A binder to this helix-turn-helix DNA-binding domain protein faced a chemically mixed, largely helical site. Methionines and small nonpolar residues offered surface to bury, but lay among arginines and asparagines, whose polar groups need either water or a bonding partner.

Target sequence: MSDNQATDGPRFPHVHVELVGQDGNAMSIIGRVAAALRGGGADTREVNQFVNEAMSGDYDNVIATACRWVEVS

Starting antibody Fv: VH: QVQLQESGPGLVAPSQSLSITCTVSGFELSQYVINWVRQPPGKGLEWLGMILLKGEPSYNSALKSRLSISKDNSKSQVFLKMNSLHTDDTARYYCARFDAFHLDYWGQGTTVTVSS VL: DIVLTQSPASLSASVGETVTITCRASGNLPFAVAWYQQKQGKSPQLLVYYADFLADGVPSRFSGSGSGTQYSLKINSLQPDDFGSYYCQHLIIGQTFGGGTKLEIK

All structures and all gains or losses in binding were computed, and none was checked by experiment. Antibody residues carry the prefix H: (heavy chain) or L: (light chain) and are numbered sequentially along each chain; target residues have no prefix. Each mutant was built on, and compared with, the best design so far, called the template.

## Mutant 1

H:Leu53Pro/L:Phe31Gly changed a CDR-H2 leucine that lay against Met55 and Ser56, and a CDR-L1 ring that covered Ala34, Ala35, Arg38 and Val47. The pair was predicted to be neutral and was not kept. Proline still met Met55, while glycine only grazed Arg38. The contacts did not explain why losing the ring cost so little.

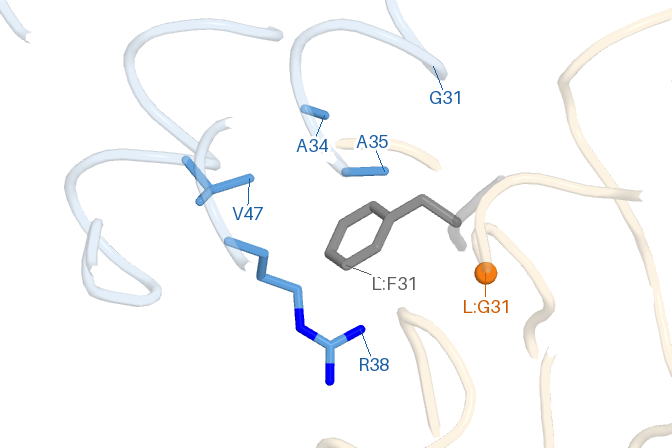
L:Phe31Gly near Ala34, Ala35, Arg38 and Val47, with the old side chain gray, the new orange and target residues blue. Only one of the repeated predictions is pictured each time, with dashes for its possible hydrogen bonds; some don't hold up in repeat predictions, and the text doesn't count them.

## Mutant 2

H:Lys54Val replaced a CDR-H2 lysine that touched Gly57 in a target loop. Predicted affinity was essentially unchanged, so the template stayed. Valine reached both Gly57 and Asp58, suggesting that neither the lysine's charge nor the added contact mattered much.

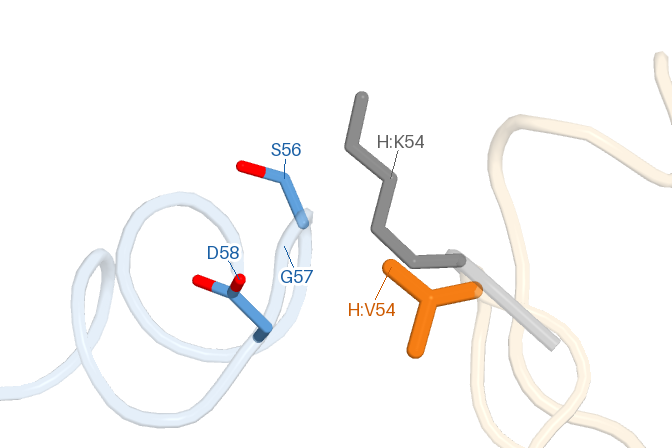
H:Lys54Val beside Ser56, Gly57 and Asp58.

## Mutant 3

L:Phe53Val/L:Ile93Gly shrank a CDR-L2 residue resting on Thr44 and a CDR-L3 residue with no stable target contact. Predicted affinity increased greatly, and this mutant became the template. Valine only brushed Arg38 and Thr44, and glycine lightly touched Met27. Removing bulk may have relieved crowding or let a loop settle, but neither substitution could be credited alone.

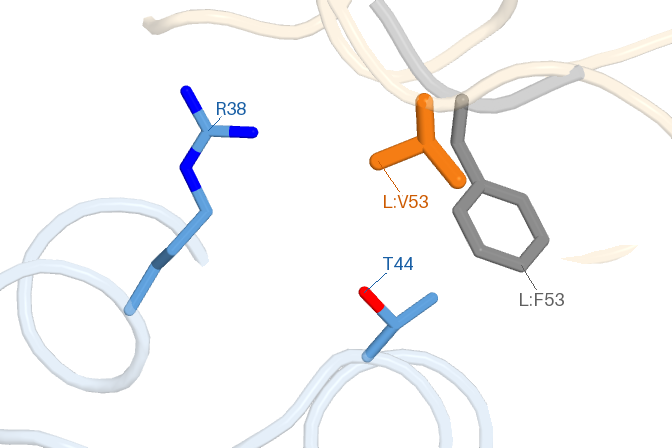
L:Phe53Val beside Arg38 and Thr44.

## Mutant 4

H:Leu52Tyr/L:Leu91Gly altered leucines in CDR-H2 and CDR-L3 that grazed Met55 and Met27, respectively. The predicted effect was negative, and both were dropped. Tyrosine made fuller contact with Met55, while glycine remained marginal to Met27. Losing the light-chain leucine may have left its loop less supported, although the tyrosine could also have been responsible.

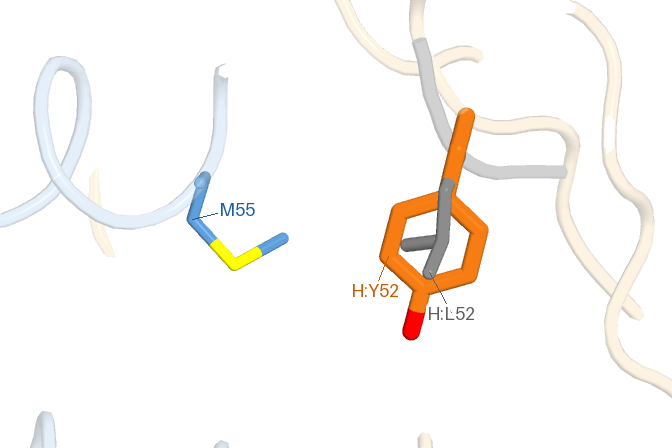
H:Leu52Tyr next to Met55.

## Mutant 5

H:Phe101Leu/L:Tyr49Asp replaced the CDR-H3 ring lying across Met27, Ile30, Gly31 and Val51, and a framework tyrosine on Thr44. The combination was predicted to be strongly deleterious. Leucine retained only Val51, aspartate had no stable partner, and CDR-L1 lost contacts with Gly31, Ala34 and Arg38. Poorer coverage of nonpolar surface was a likely cause, with each substitution's share unknown.

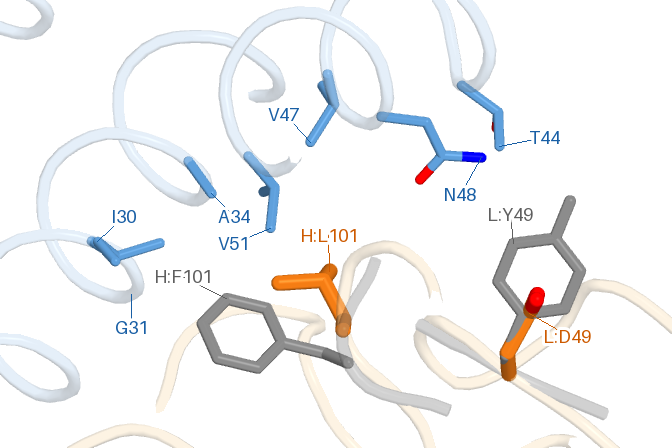
H:Phe101Leu/L:Tyr49Asp with Ile30, Gly31, Thr44 and Val51.

## Mutant 6

H:Phe101Trp/L:Phe31Leu enlarged that same CDR-H3 ring and replaced the CDR-L1 ring on Ala34, Ala35 and Arg38. Predicted affinity decreased. Leucine preserved those contacts, and tryptophan kept Met27, Gly31 and Val51 but missed Ile30; neighboring H:Ala100 lost Val51. The larger indole may have fitted poorly between the helices, though it was not tested alone.

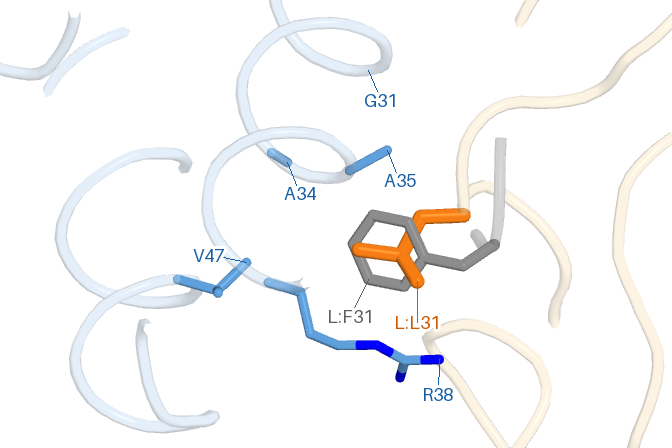
L:Phe31Leu near Ala34, Ala35 and Arg38.

## Mutant 7

L:Gly94Leu added a side chain at a CDR-L3 position that made no lasting target contact. It was predicted to be deleterious. Leucine found no partner either, and new heavy-chain contacts with Met27 and Met55 did not account for the loss. The loop may have needed glycine's small size or backbone freedom.

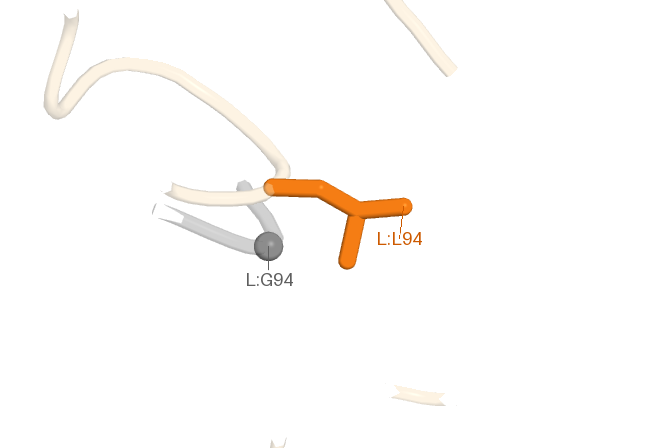
L:Gly94Leu, with no target residue close enough to draw.

## Mutant 8

L:Tyr49Gln exchanged the framework ring on Thr44 for a flexible amide. The predicted effect was negative. Glutamine gave up Thr44 and only skimmed Asn48, suggesting that a broad ring against the threonine was worth more than a polar group near the asparagine.

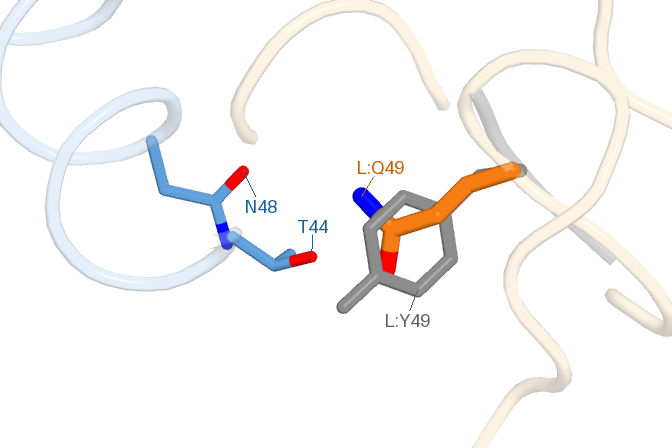
L:Tyr49Gln beside Thr44 and Asn48.

## Mutant 9

H:Phe101Asp put a carboxylate where the ring had met Met27, Ile30, Gly31 and Val51. Predicted affinity decreased sharply, and the complex could not be modelled reliably. Aspartate probably failed in two ways: it was too short to cover the patch, and its charge would be costly to bury among nonpolar groups.

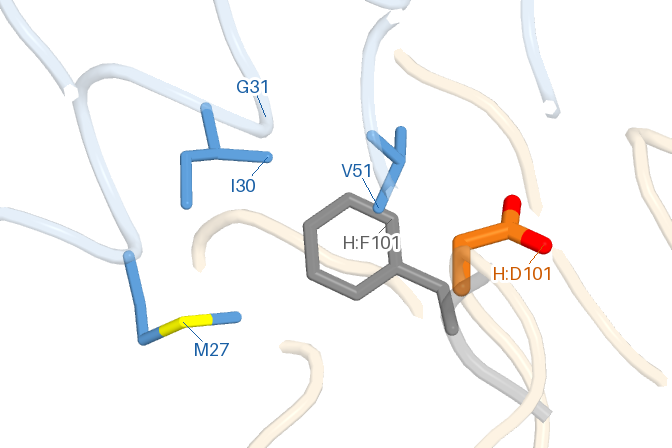
H:Phe101Asp with Met27, Ile30, Gly31 and Val51.

## Mutant 10

H:Met50Val/L:Pro30Leu changed a CDR-H2 methionine touching Met27 and a CDR-L1 proline seated on Gly31. The predicted effect was strongly negative. No dependable binding geometry emerged, so lost cover over Met27 and a reshaped CDR-L1 were only possible explanations.

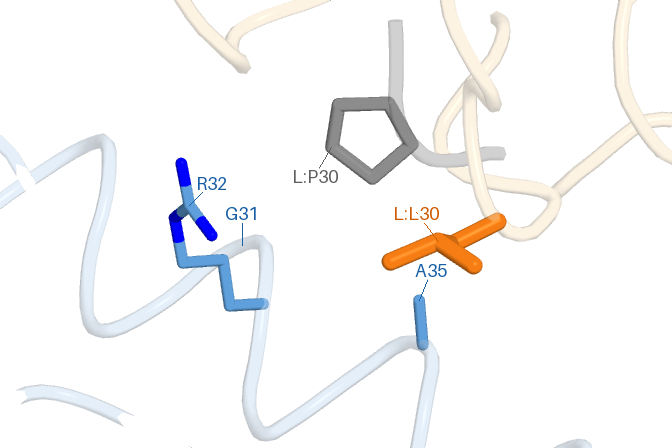
L:Pro30Leu with Gly31, Arg32 and Ala35.

## Mutant 11

L:Phe31Val/L:Tyr49Trp trimmed the side chain over Ala34, Ala35 and Arg38 and enlarged the one on Thr44. This was predicted to be highly deleterious, and the antibody's placement became uncertain. Since an earlier template had tolerated glycine at L:31 in mutant 1, suspicion fell on the bulky tryptophan, although valine's branching could also have interfered.

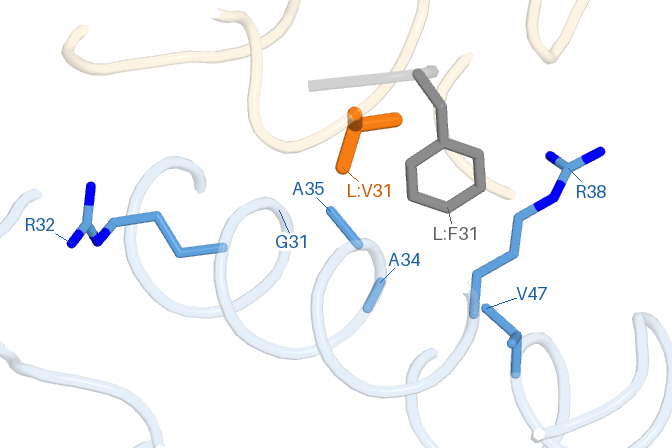
L:Phe31Val with Ala34, Ala35, Arg38 and Val47.

## Mutant 12

L:Leu91Arg introduced a charge where the CDR-L3 leucine lightly touched Met27. Predicted affinity decreased. Arginine's contact with Met27 was similarly faint, so the cost may have come from housing a long, charged side chain in nonpolar surroundings.

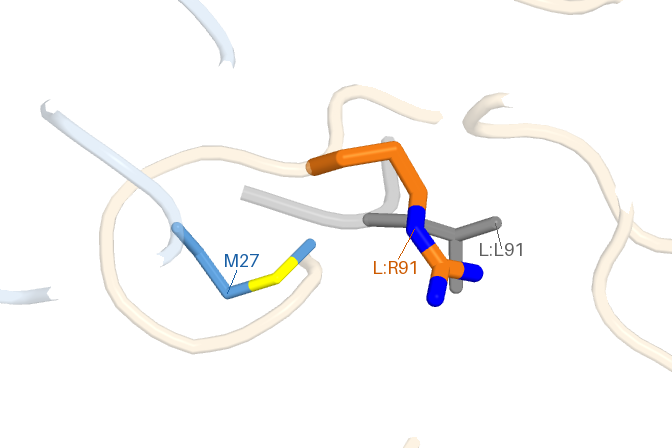
L:Leu91Arg next to Met27.

## Mutant 13

L:Ile92Tyr replaced a CDR-L3 isoleucine that skimmed Met27, Ser28 and Gly31. It was predicted to be beneficial and joined the template. Tyrosine settled against Gly31, while H:Phe98 gained contact with Met27, and L:Pro30 with Ser28 and Arg32. Glycine leaves a helix's backbone exposed, which probably suited a flat ring.

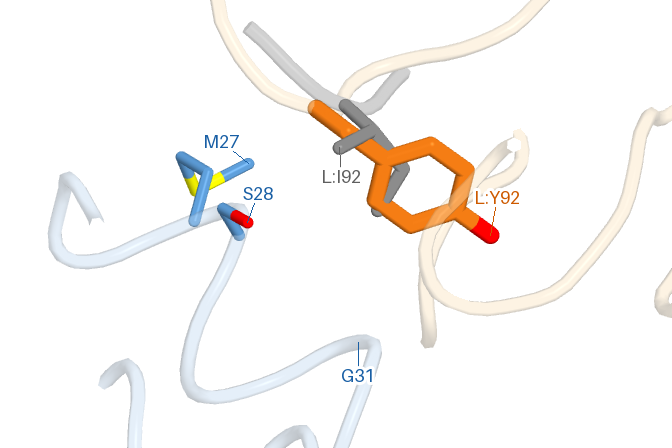
L:Ile92Tyr beside Met27, Ser28 and Gly31.

## Mutant 14

H:Ser58Phe/L:Pro30Leu changed a CDR-H2 serine with no stable target contact and the proline now spanning Ser28, Gly31 and Arg32. Predicted affinity decreased greatly. Phenylalanine found no partner, leucine lay on Arg32 and Ala35 instead, and both L:Phe31's contact with Gly31 and H:Phe98's with Met27 disappeared. A looser fit around Gly31 was a plausible cause, though the proline substitution was not isolated.

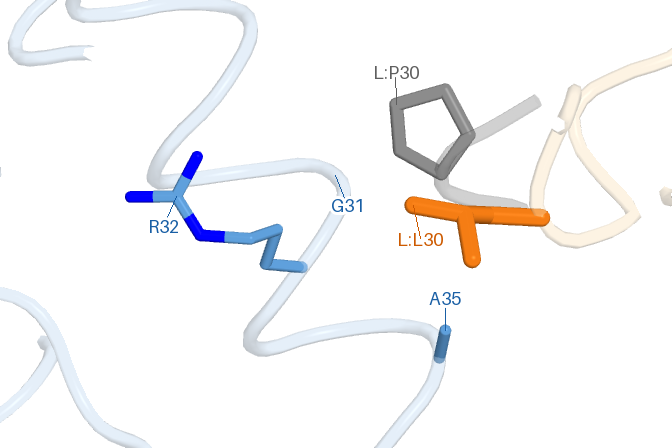
L:Pro30Leu near Gly31, Arg32 and Ala35, with the old binder overlaid on the new pose.

## Mutant 15

L:Leu91Phe placed a ring at the CDR-L3 position that grazed Met27. The predicted effect was positive, and the substitution was carried forward. Phenylalanine itself still hardly reached Met27, but adjacent L:Tyr92 gained Met27 and Ser28. The benefit therefore seemed indirect: nonpolar bulk may have braced the loop in a way that glycine and arginine could not.

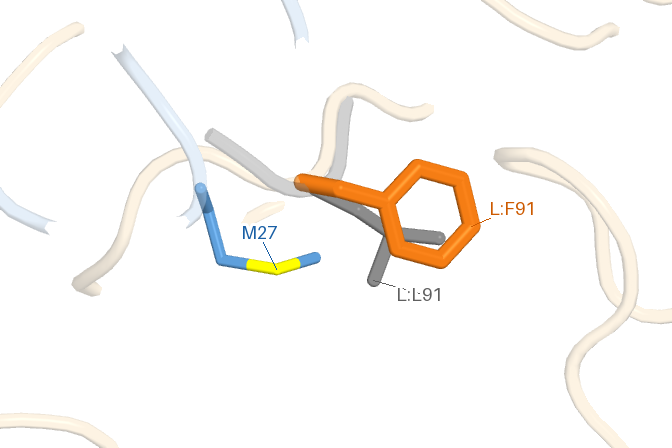
L:Leu91Phe next to Met27.

## Mutant 16

H:Phe101Leu/L:Pro30Ile replaced the ring on Met27, Ile30, Gly31 and Val51 and the proline on Ser28, Gly31 and Arg32. The pair was predicted to be strongly deleterious. Leucine held only Val51, isoleucine only Arg32, and L:Phe31 also lost Gly31. Together, these branched side chains apparently could not follow the helix surface as the rings had.

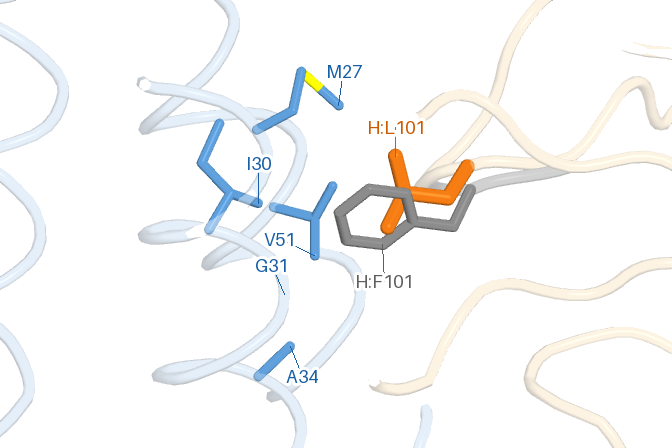
H:Phe101Leu with Met27, Ile30, Gly31 and Val51.

## Mutant 17

H:Phe98Leu/L:Pro30Tyr changed the CDR-H3 ring bridging Met27 and Met55, along with the proline on Ser28, Gly31 and Arg32. The predicted effect was large and negative. Leucine kept only Met55, and tyrosine traded Ser28 for Ala35. H:Met50 also lost Met27, and L:Phe31 lost Gly31 and Val47. These losses probably outweighed a new hydrogen bond from L:Tyr50 to the Asn48 backbone.

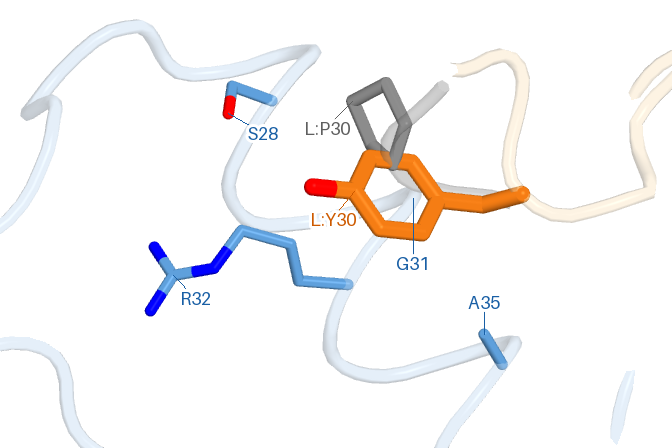
L:Pro30Tyr near Ser28, Gly31, Arg32 and Ala35.

## The final design

Mutant 15 was the best overall. It carried L:Phe53Val/L:Leu91Phe/L:Ile92Tyr/L:Ile93Gly, had a confidently modelled interface, and was predicted to bind far better than the starting antibody.

Final sequence: VH: QVQLQESGPGLVAPSQSLSITCTVSGFELSQYVINWVRQPPGKGLEWLGMILLKGEPSYNSALKSRLSISKDNSKSQVFLKMNSLHTDDTARYYCARFDAFHLDYWGQGTTVTVSS VL: DIVLTQSPASLSASVGETVTITCRASGNLPFAVAWYQQKQGKSPQLLVYYADVLADGVPSRFSGSGSGTQYSLKINSLQPDDFGSYYCQHFYGGQTFGGGTKLEIK

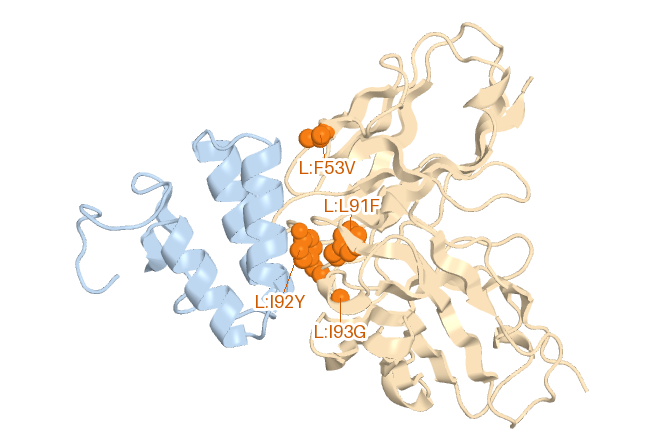
The final complex, with the target pale blue, the binder pale orange and side chains that differ from the start as orange spheres.

## What the predictions favored

The predictions favored close nonpolar cover over Met27, Ile30, Gly31 and Val51. Phenylalanine at H:101 was central, with H:Phe98 and H:Met50 also enclosing Met27. Around Gly31, the preferred arrangement was a compact proline at L:30 and a tyrosine at L:92, apparently supported by phenylalanine at L:91. Tyrosine suited L:49 against Thr44, and smaller residues at L:53 and L:93 helped as a pair. H:53, H:54 and L:31 tolerated some change in the starting design.

Polar contacts completed the modelled interface. H:Asp99 and the H:Ala100 backbone hydrogen-bonded to Asn52, L:Tyr50 to Asn48 and, through a backbone bond, Arg38, and L:Asp52 formed a salt bridge with Arg38. None of these positions was varied, so their importance remained untested.

The predictions disfavored aspartate at H:101, arginine at L:91, glutamine at L:49 and leucine in place of L:Gly94. Every mutant that replaced H:Phe101, L:Tyr49 or L:Pro30 fared worse, although the proline was never changed alone. The favored course was to preserve those rings and refine the light-chain fit around them.